Recognition of a DUF4886 protein by a designed minibinder

The target is a DUF4886 domain-containing protein from Pseudomonadota, possibly a single domain of a longer chain.

Target sequence: MIIADCSQCPIHPQLKPVFHRYARKQSEVVTAHGARPIFFMTWAYKDRPDMSAQLAEQYTLAGNDNDALVIPAGLAFAKAIARRPELEFYQPDKRHPSLIGTYLAACTTYAAVFKKSPVGNTYAAGIDPVTARFLQQTAQDTVQEYFGR

Its site combines a helical face, a strand and several loops, with many aromatic side chains. The starting design, a 90-residue minibinder, meets this surface with three strands and their connecting loops.

Starting binder sequence: NLKIAVAINVLYDPDEELKDGKAEYIFFFVLEKDDKMYPLALEGIFTEKRMFRFLSKALEIVDEGREEGLSLEEVAKKIEELFEEEEKEQ

Co-folded model of the target and the binder:
């Protein structure tokens, strides 16, 4: 289950049509093999928080158009940042996720793909337990909200 | 009963071509067994060819670990060790 990604292609003025065409083409290959395609929603740059809603819109459209499962990692970032803005979700380049951001994305993938709550899982990747629980809960909340109920 | 999900993120601006054929990849592995999760995130600079080579070997580790009945932690550790070896060869 491999998800190809270009961080800003879905919202780039010249590459948005390319993103959707590529999403369709890959989805058709995956579907022809009897599988459901899966897209990994990317997150906003730290200094461009407006990207979150734009990325979510384009990934959701692609998911609906292709009957694909969308992992709402970018929305998990936006929610976590709003809840605990003092945590650092990015590396110094403001694009790459920190350990905290990475753990959040992984928890969101778990919740979306395996349809199980990550809350209470004992593996914390070296993150303090209070912060790990917060990330697990935020991932769960994001997936529940994104998929309804 | 060992399951895996892998998400791969390539962190680059599409207006900037890959330099020396290398890009920065983030691998989001999520291992699952008996309702336990073990997330593993690894970040490194690879050519596309080396990225797929690492991924293929990581999936072999999962298959072998499933056959041998290894724990999530043991499989994750093997994947981490593989990643460190592949990264050093770059």
């Amino acid at each position: 289950m491999i998800i190809a990604d270009c961080s800003q292609c879905p919202i780039h003025p010249q590459l948005k049509p390319v993103f959707h065409r590529y999403a369709r083409k890959q989805s058709e290959v995956v579907t022809a093999h009897g599988a459901r395609p899966i897209f990994f929603m990317t997150w906003a740059y730290k200094d461009r928080p407006d990207m979150s809603a734009q990325l979510a819109e384009q990934y959701t459209l692609a998911g609906n158009d292709n009957d694909a499962l969308v992992i709402p990692a970018g929305l998990a970032f936006a929610k976590a940042i709003a809840r605990r803005p003092e945590l650092e979700f990015y590396q110094p380049d403001k694009r790459h996720p920190s350990l905290i951001g990475t753990y959040l994305a992984a928890c969101t993938t778990y919740a979306a793909v395996f349809k199980k709550s990550p809350v209470g899982n004992t593996y914390a990747a070296g993150i303090d337990p209070v912060t790990a629980r917060f990330l697990q809960q935020t991932a769960q909340d994001t997936v529940q909200e994104y998929f309804g109920r | 009963n060992l399951k895996i999900a892998v998400a791969i993120n390539v962190l680059y601006d599409p207006d900037e071509e890959l330099k020396d054929g290398k890009a920065e990849y983030i691998f989001f592995f999520v291992l699952e067994k008996d309702d336990k999760m073990y997330p593993l995130a690894l970040e490194g600079i690879f050519t596309e060819k080396r990225m797929f080579r690492f991924l293929s070997k990581a999936l072999e580790i999962v298959d072998e670990g499933r056959e041998e009945g290894l724990s999530l932690e043991e499989v994750a550790k093997k994947i981490e060790e593989l990643f460190e070896e592949e990264e050093k060869e770059q």

Every structure and every effect on binding described here is predicted by computation, not measured. Each round edits the binder and compares the result with the baseline, the best design up to that point.

1. Leucine 11 in the binder's first strand is changed to phenylalanine, and computed binding stays about level. The leucine rests against the target's His96, whereas the ring lies against its Ser7, and the binder's Asp15 loses a hydrogen bond to target His12. The larger side chain seems only to trade partners. The starting design remains the baseline.

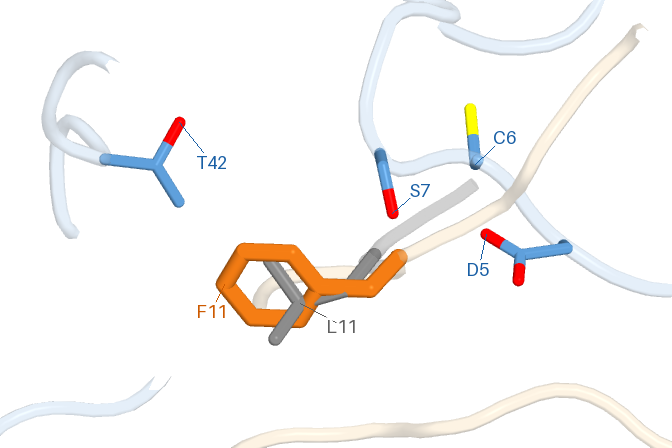
Leucine 11 to phenylalanine near target Asp5, Cys6, Ser7 and Thr42, with the old binder overlaid on the new pose, the old side chain gray, the new one orange and target residues blue. Dashes in these pictures mark polar contacts in a single prediction; a bond that most other predictions lack is treated as absent in the text.

2. Proline 39 in the third strand becomes methionine. Computed binding goes up. Proline touches the target's Tyr103 and Tyr123; methionine keeps both, reaches Thr102 and Ala106, and forms a backbone hydrogen bond to Tyr123. A flexible nonpolar chain probably fills this space better, and replacing proline also frees a backbone NH. Although some neighboring binder residues lose contacts, Met39 joins the baseline.

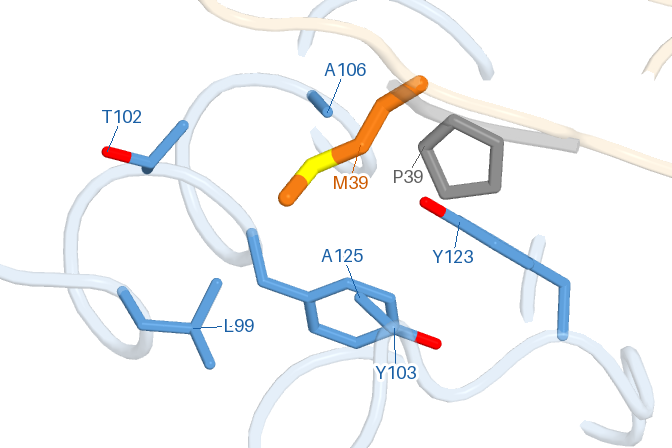
Proline 39 to methionine among target Thr102, Tyr103, Ala106 and Tyr123.

3. Changing glutamate 32 to leucine in the second strand is computed to be strongly unfavorable. The glutamate lies along the target's Tyr110, Phe114 and Lys116 and forms a salt bridge with the lysine. The variant cannot be placed reliably, so its contacts are unknown. Leucine could offer nonpolar surface to the rings but no charge to the lysine, which suggests that the pairing matters. Glu32 stays.

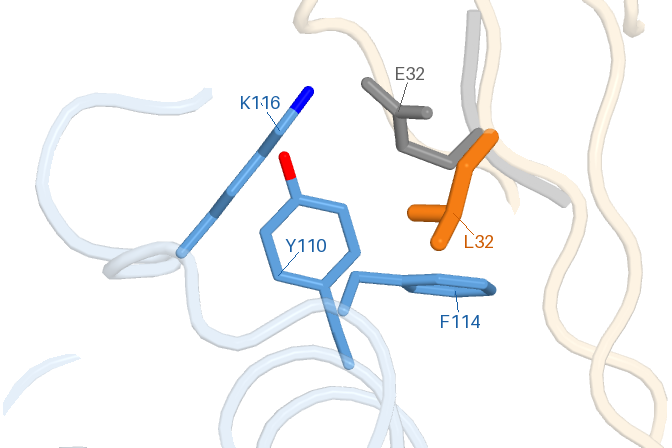
Glutamate 32 to leucine, overlaid on the baseline pose beside target Tyr110, Phe114 and Lys116.

4. With alanine 7 changed to isoleucine in the first strand, computed binding rises. Alanine touches the target's Ile2 and Phe40; isoleucine gives up Ile2 and spans from Phe40 to Thr109. The binder's Phe28 also gains contact with target Ala105 and Ala106, while binder Ala5 eases away from Val113 and Phe114. The branched side chain plausibly fills room that a methyl group leaves empty. Ile7 is carried forward.

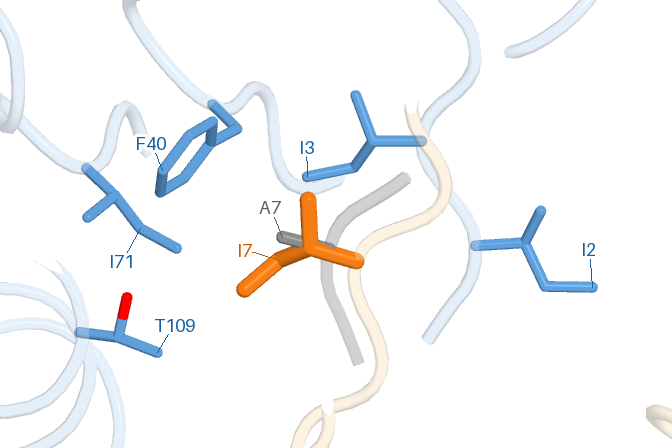
Alanine 7 to isoleucine with target Ile2, Phe40 and Thr109.

5. Alanine 5, in the same strand, is changed to arginine, and computed binding drops sharply. The alanine only grazes the target's Thr109, Val113 and Phe114, and the variant has no dependable modelled position. A long, charged side chain may be hard to accommodate against this largely nonpolar patch. The edit is dropped.

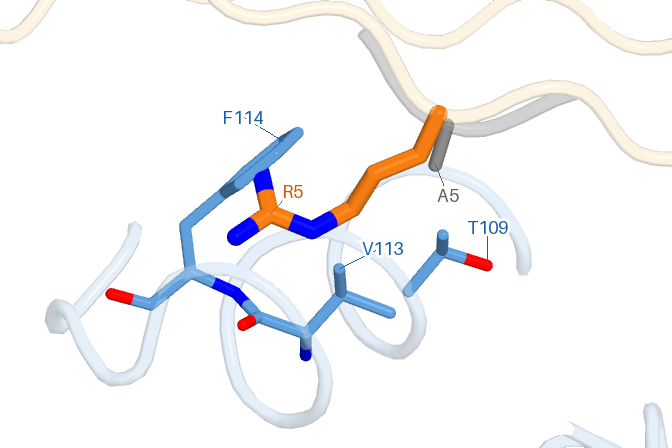
Alanine 5 to arginine, overlaid on the baseline pose near target Thr109, Val113 and Phe114.

6. The edit of alanine 5 to glycine is computed to be very unfavorable. Again the binder's placement is uncertain. Losing light contact with the target's Thr109, Val113 and Phe114 hardly explains so large an effect, and excess bulk cannot be the cause here. The methyl group may provide a close fit, or glycine may loosen the strand. Ala5 is retained.

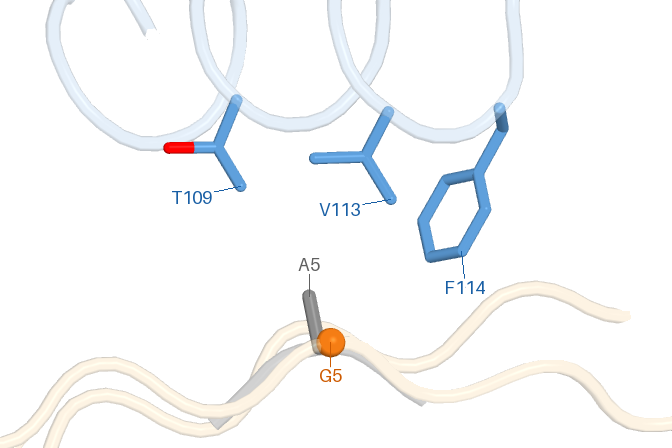
Alanine 5 to glycine, overlaid on the baseline pose near target Thr109, Val113 and Phe114.

7. This round combines alanine 5 to aspartate, valine 10 to asparagine and phenylalanine 28 to leucine. Computed binding falls steeply, leaving no trustworthy model of the complex. In the baseline, Val10 touches the target's Ala4 and pairs with the backbone of its Asp5, while Phe28 covers target Thr102, Ala105 and Ala106. The sensitivity of position 5 makes the aspartate a suspect, but the effects cannot be separated. None of the edits is kept.

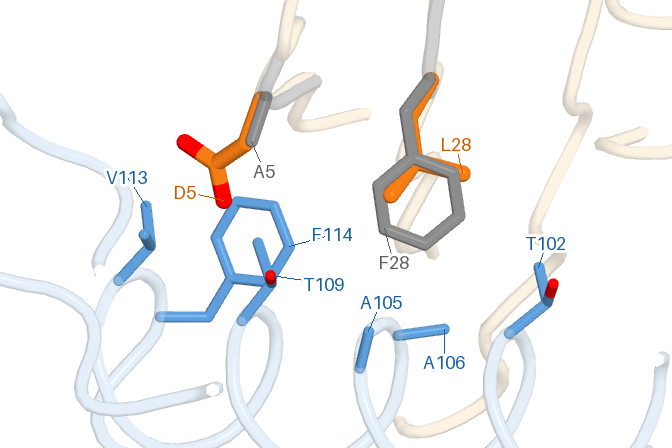
Phenylalanine 28 to leucine and alanine 5 to aspartate, overlaid on the baseline pose with target Thr102, Ala105, Ala106, Thr109, Val113 and Phe114.

8. Isoleucine 8 to valine, aspartate 35 to glycine and tyrosine 38 to isoleucine are applied together, and computed binding goes far down. Position 8 keeps its backbone bond to the target's Ala4, and position 38 still meets target Tyr123. Glycine preserves the loop's backbone bonds to target Tyr110 and Asn121 but loses the salt bridge to Lys116. The binder's Met37 also leaves target Tyr103 and Tyr123 and gains contact with Asn121. The missing charge is a plausible cause, though it is not isolated. The baseline stands.

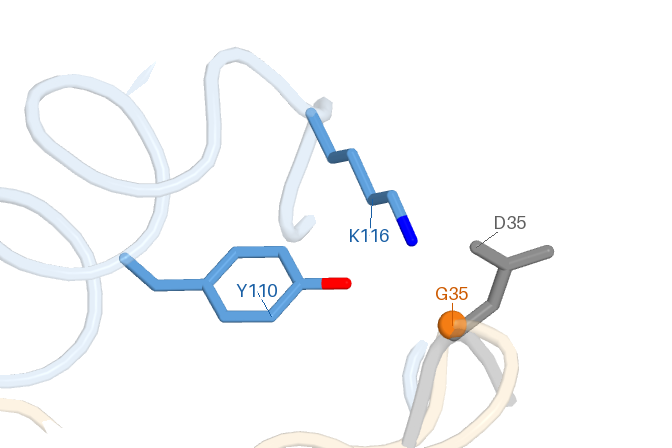
Aspartate 35 to glycine beside target Tyr110 and Lys116.

9. The edits are isoleucine 4 to valine, lysine 36 to glutamine and methionine 39 to alanine. The set is computed to be unfavorable. Position 4 remains at the fringe of the target's Phe114, and the glutamine gains hydrogen bonds to target Thr122. Alanine keeps the backbone bond to target Tyr123 but loses methionine's packing against Thr102, Tyr103, Ala106 and Tyr123. That emptied space is the likeliest explanation, with the other edits as possible contributors. All are discarded.

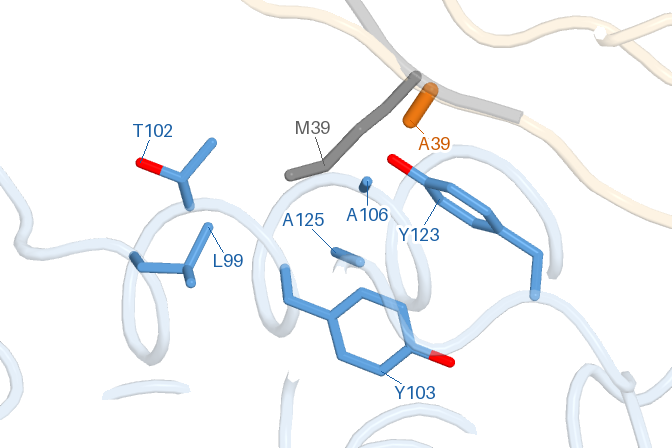
Methionine 39 to alanine among target Thr102, Tyr103, Ala106 and Tyr123.

10. Asparagine 9 to valine, leucine 11 to phenylalanine and phenylalanine 28 to leucine are made together. Computed binding goes up. The asparagine only skims the target's Asp5, whereas valine sets nonpolar surface against its Phe40. Phe11 contacts target Arg95 as well as His96, and Leu28 keeps target Ala105 and Ala106 while releasing Thr102. The binder's Glu24 gains a hydrogen bond to target His96. Phe11 alone made little difference in round 1, so the other edits or the combination may be responsible. All enter the baseline.

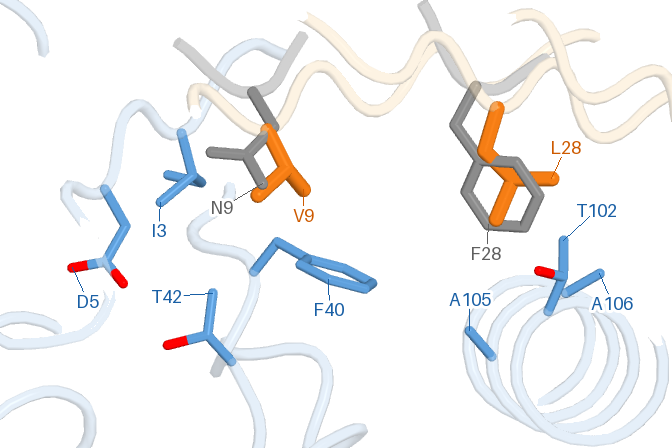
Phenylalanine 28 to leucine and asparagine 9 to valine with target Asp5, Phe40, Thr42, Thr102, Ala105 and Ala106.

11. Replacing isoleucine 26 with tryptophan in the second strand is computed to be favorable. Isoleucine touches the target's His96 and Pro97; tryptophan leaves His96 and lies among Phe40, Trp43, Pro97 and Thr102. Its broad ring seems well suited to this aromatic hollow, part of which the binder's Phe28 contacted in the starting design. In the first strand, Val9 gains contact with target Thr42 and Val10 a backbone bond to target Asp5. Trp26 is adopted.

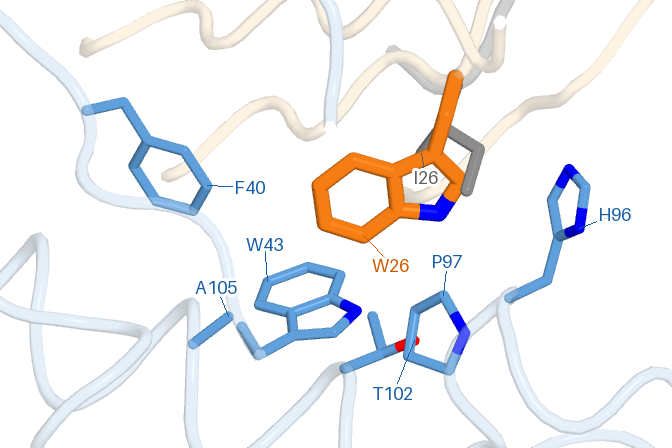
Isoleucine 26 to tryptophan among target Phe40, Trp43, His96, Pro97 and Thr102.

12. Isoleucine 8 to valine leaves computed binding essentially unchanged. Isoleucine leans against the target's Ala4, while the valine variant makes backbone bonds to its Ile2 and Ala4. Further along, the binder's Val10 and Phe11 lose their hold on target Ser7. Both side chains are branched and suit a strand, and the shifts appear to balance. The baseline keeps Ile8.

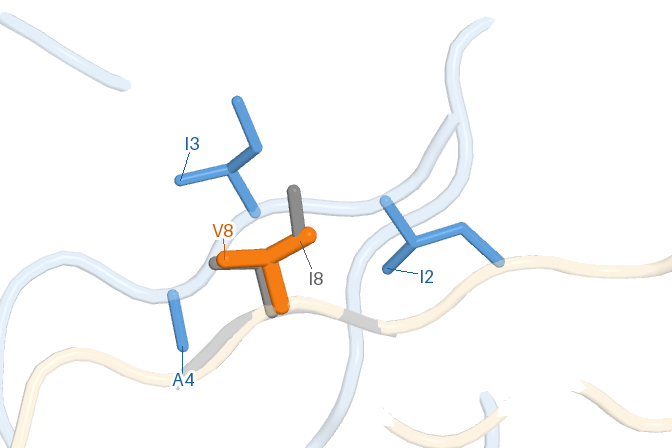
Isoleucine 8 to valine alongside target Ile2, Ile3 and Ala4.

13. When tyrosine 38 is changed to isoleucine, computed binding holds steady. Either side chain contacts the target's Tyr123, so an aromatic ring seems unnecessary here, and Tyr38 stays. Two edits from round 8 have now been tolerated singly, albeit in a later baseline, which strengthens the suspicion that losing Asp35 caused that decline.

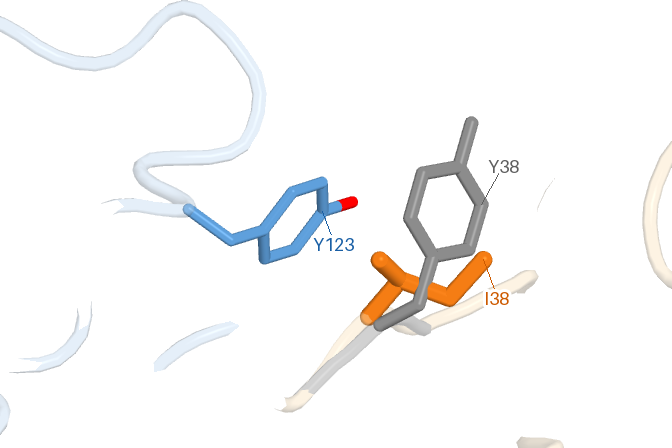
Tyrosine 38 to isoleucine next to target Tyr123.

14. Alanine 5 is changed to asparagine. Computed binding goes down by a wide margin. Asparagine presses against the target's Phe114, which alanine only brushes, and the binder shifts position: its Ile7 moves from target Phe40 to Val113 and Phe114, and its Lys3 leaves Phe114. Since larger polar residues and glycine alike fare poorly, alanine's small nonpolar side chain may help seat the strand. It stays in place.

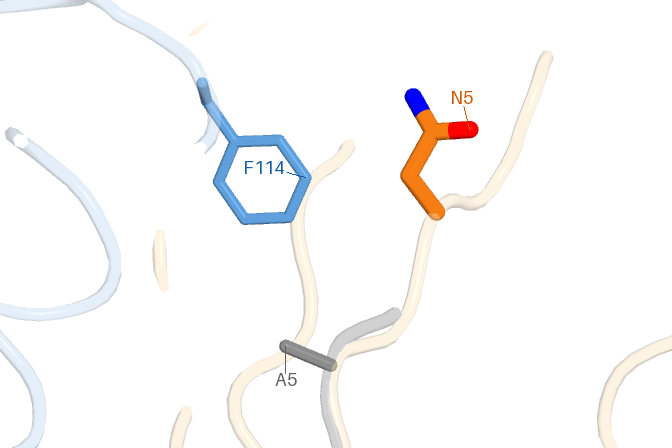
Alanine 5 to asparagine beside target Phe114, with the old binder overlaid on the new pose.

15. Exchanging lysine 36 for arginine has no appreciable effect on computed binding. Both side chains make only glancing contact with the target's Tyr110, Asn121 and Thr122. The edit conserves charge at a position that seems peripheral, and Lys36 remains.

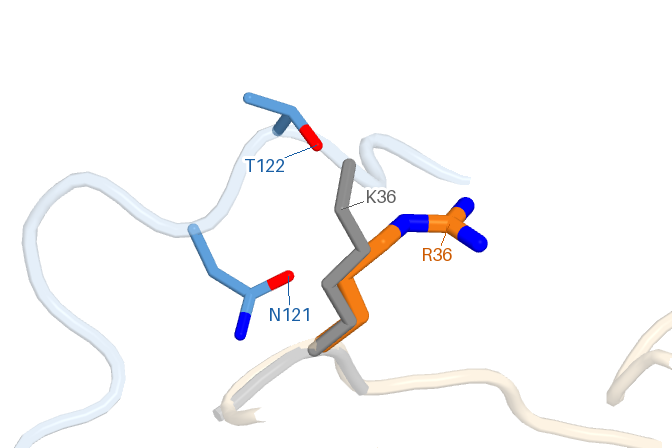
Lysine 36 to arginine near target Asn121 and Thr122.

16. Valine 6 becomes methionine, and computed binding is about the same. Valine scarcely reaches the target's Ile2; methionine lies against it and forms backbone bonds to target Met1 and Ile3. The added contacts do not explain the flat result, although a chain end may be too mobile to reward them. The edit is not kept.

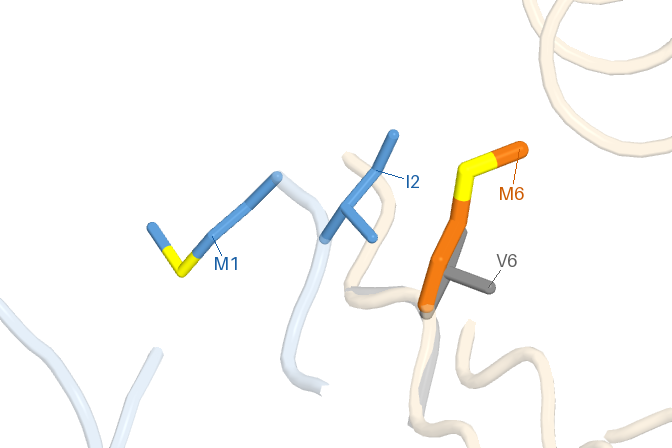
Valine 6 to methionine with target Met1 and Ile2.

17. The edit of phenylalanine 11 to tryptophan is computed to be neutral. Tryptophan retains contact with the target's Ser7 and His96, adds Trp43 and Pro97, and forms a hydrogen bond to His96. Meanwhile the binder's Val9 loses target Thr42 and its Trp26 loses target Thr102. The larger ring may gain at its neighbors' expense, and Phe11 stays.

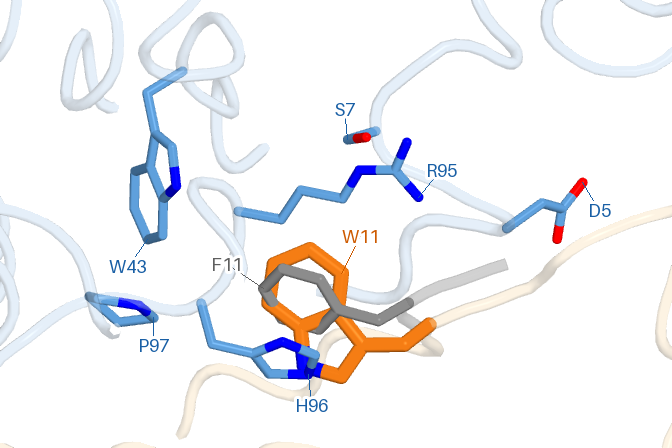
Phenylalanine 11 to tryptophan among target Ser7, Trp43, His96 and Pro97.

18. With valine 9 changed to isoleucine, computed binding hardly moves. Both residues touch the target's Ser7 and Phe40, but isoleucine exchanges Thr42 for Trp43, and the binder's Trp26 loses contact with target Phe40. The extra carbon apparently redistributes packing in an already occupied space. Val9 is retained.

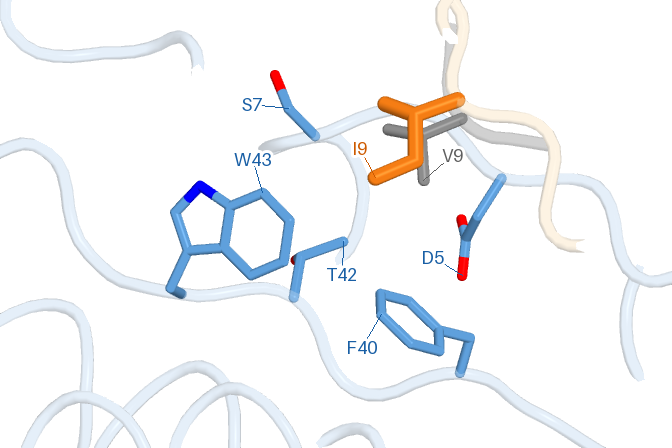
Valine 9 to isoleucine with target Ser7, Phe40, Thr42 and Trp43.

19. Tryptophan 26 is changed to glutamine, and computed binding goes down. Glutamine still reaches the target's Pro97 but not Phe40, Trp43 or Thr102. The first strand also loosens: the binder's Val9 leaves target Thr42, and its Val10 and Phe11 lose their contacts with target Ser7. As with isoleucine here, a smaller side chain seems to leave the hollow underfilled. Trp26 stays.

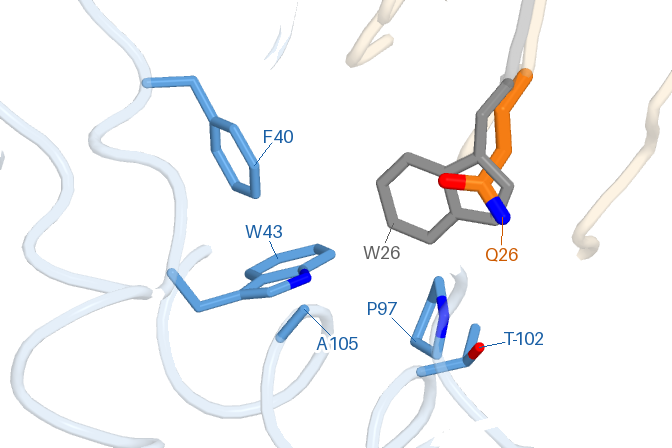
Tryptophan 26 to glutamine among target Phe40, Trp43, Pro97 and Thr102.

The best design overall is the baseline established in round 11, carrying Ile7, Val9, Phe11, Trp26, Leu28 and Met39. Its computed binding is far above that of the starting design, and its interface is modelled with confidence.

Final binder sequence: NLKIAVIIVVFYDPDEELKDGKAEYWFLFVLEKDDKMYMLALEGIFTEKRMFRFLSKALEIVDEGREEGLSLEEVAKKIEELFEEEEKEQ

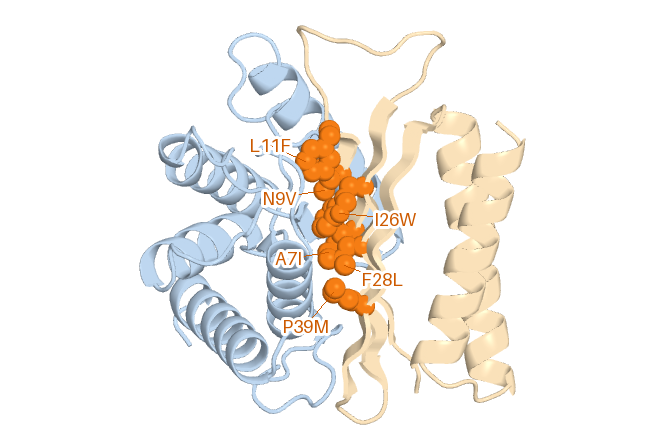
The whole final complex, with the target pale blue, the binder pale orange and the side chains that differ from the start as orange spheres.

For this target, the predictions favor a sheet with nonpolar side chains matched to the available space. The clearest preferences in the binder are isoleucine at 7, between the target's Phe40 and Thr109; tryptophan at 26, in the hollow beside target Trp43; and methionine at 39, reaching target Thr102, Tyr103, Ala106 and Tyr123. Valine at 9, phenylalanine at 11 and leucine at 28 are favored as a group. Binder Val30 and Met37 extend the packing to target Tyr110, though neither is varied.

Around this core, the models favor acidic residues at binder positions 32 and 35, facing the target's Lys116, with more direct evidence for 32. Backbone hydrogen bonds from binder positions 10, 35, 37 and 39 line the edges. Positions 6, 8, 9, 11, 36 and 38 accept the similar side chains tried singly, without computed gain. The predictions argue against removing the acidic groups, shrinking the side chains at 26 or 39, or replacing the binder's Ala5 with glycine or a larger polar residue, however light its contact with the target appears.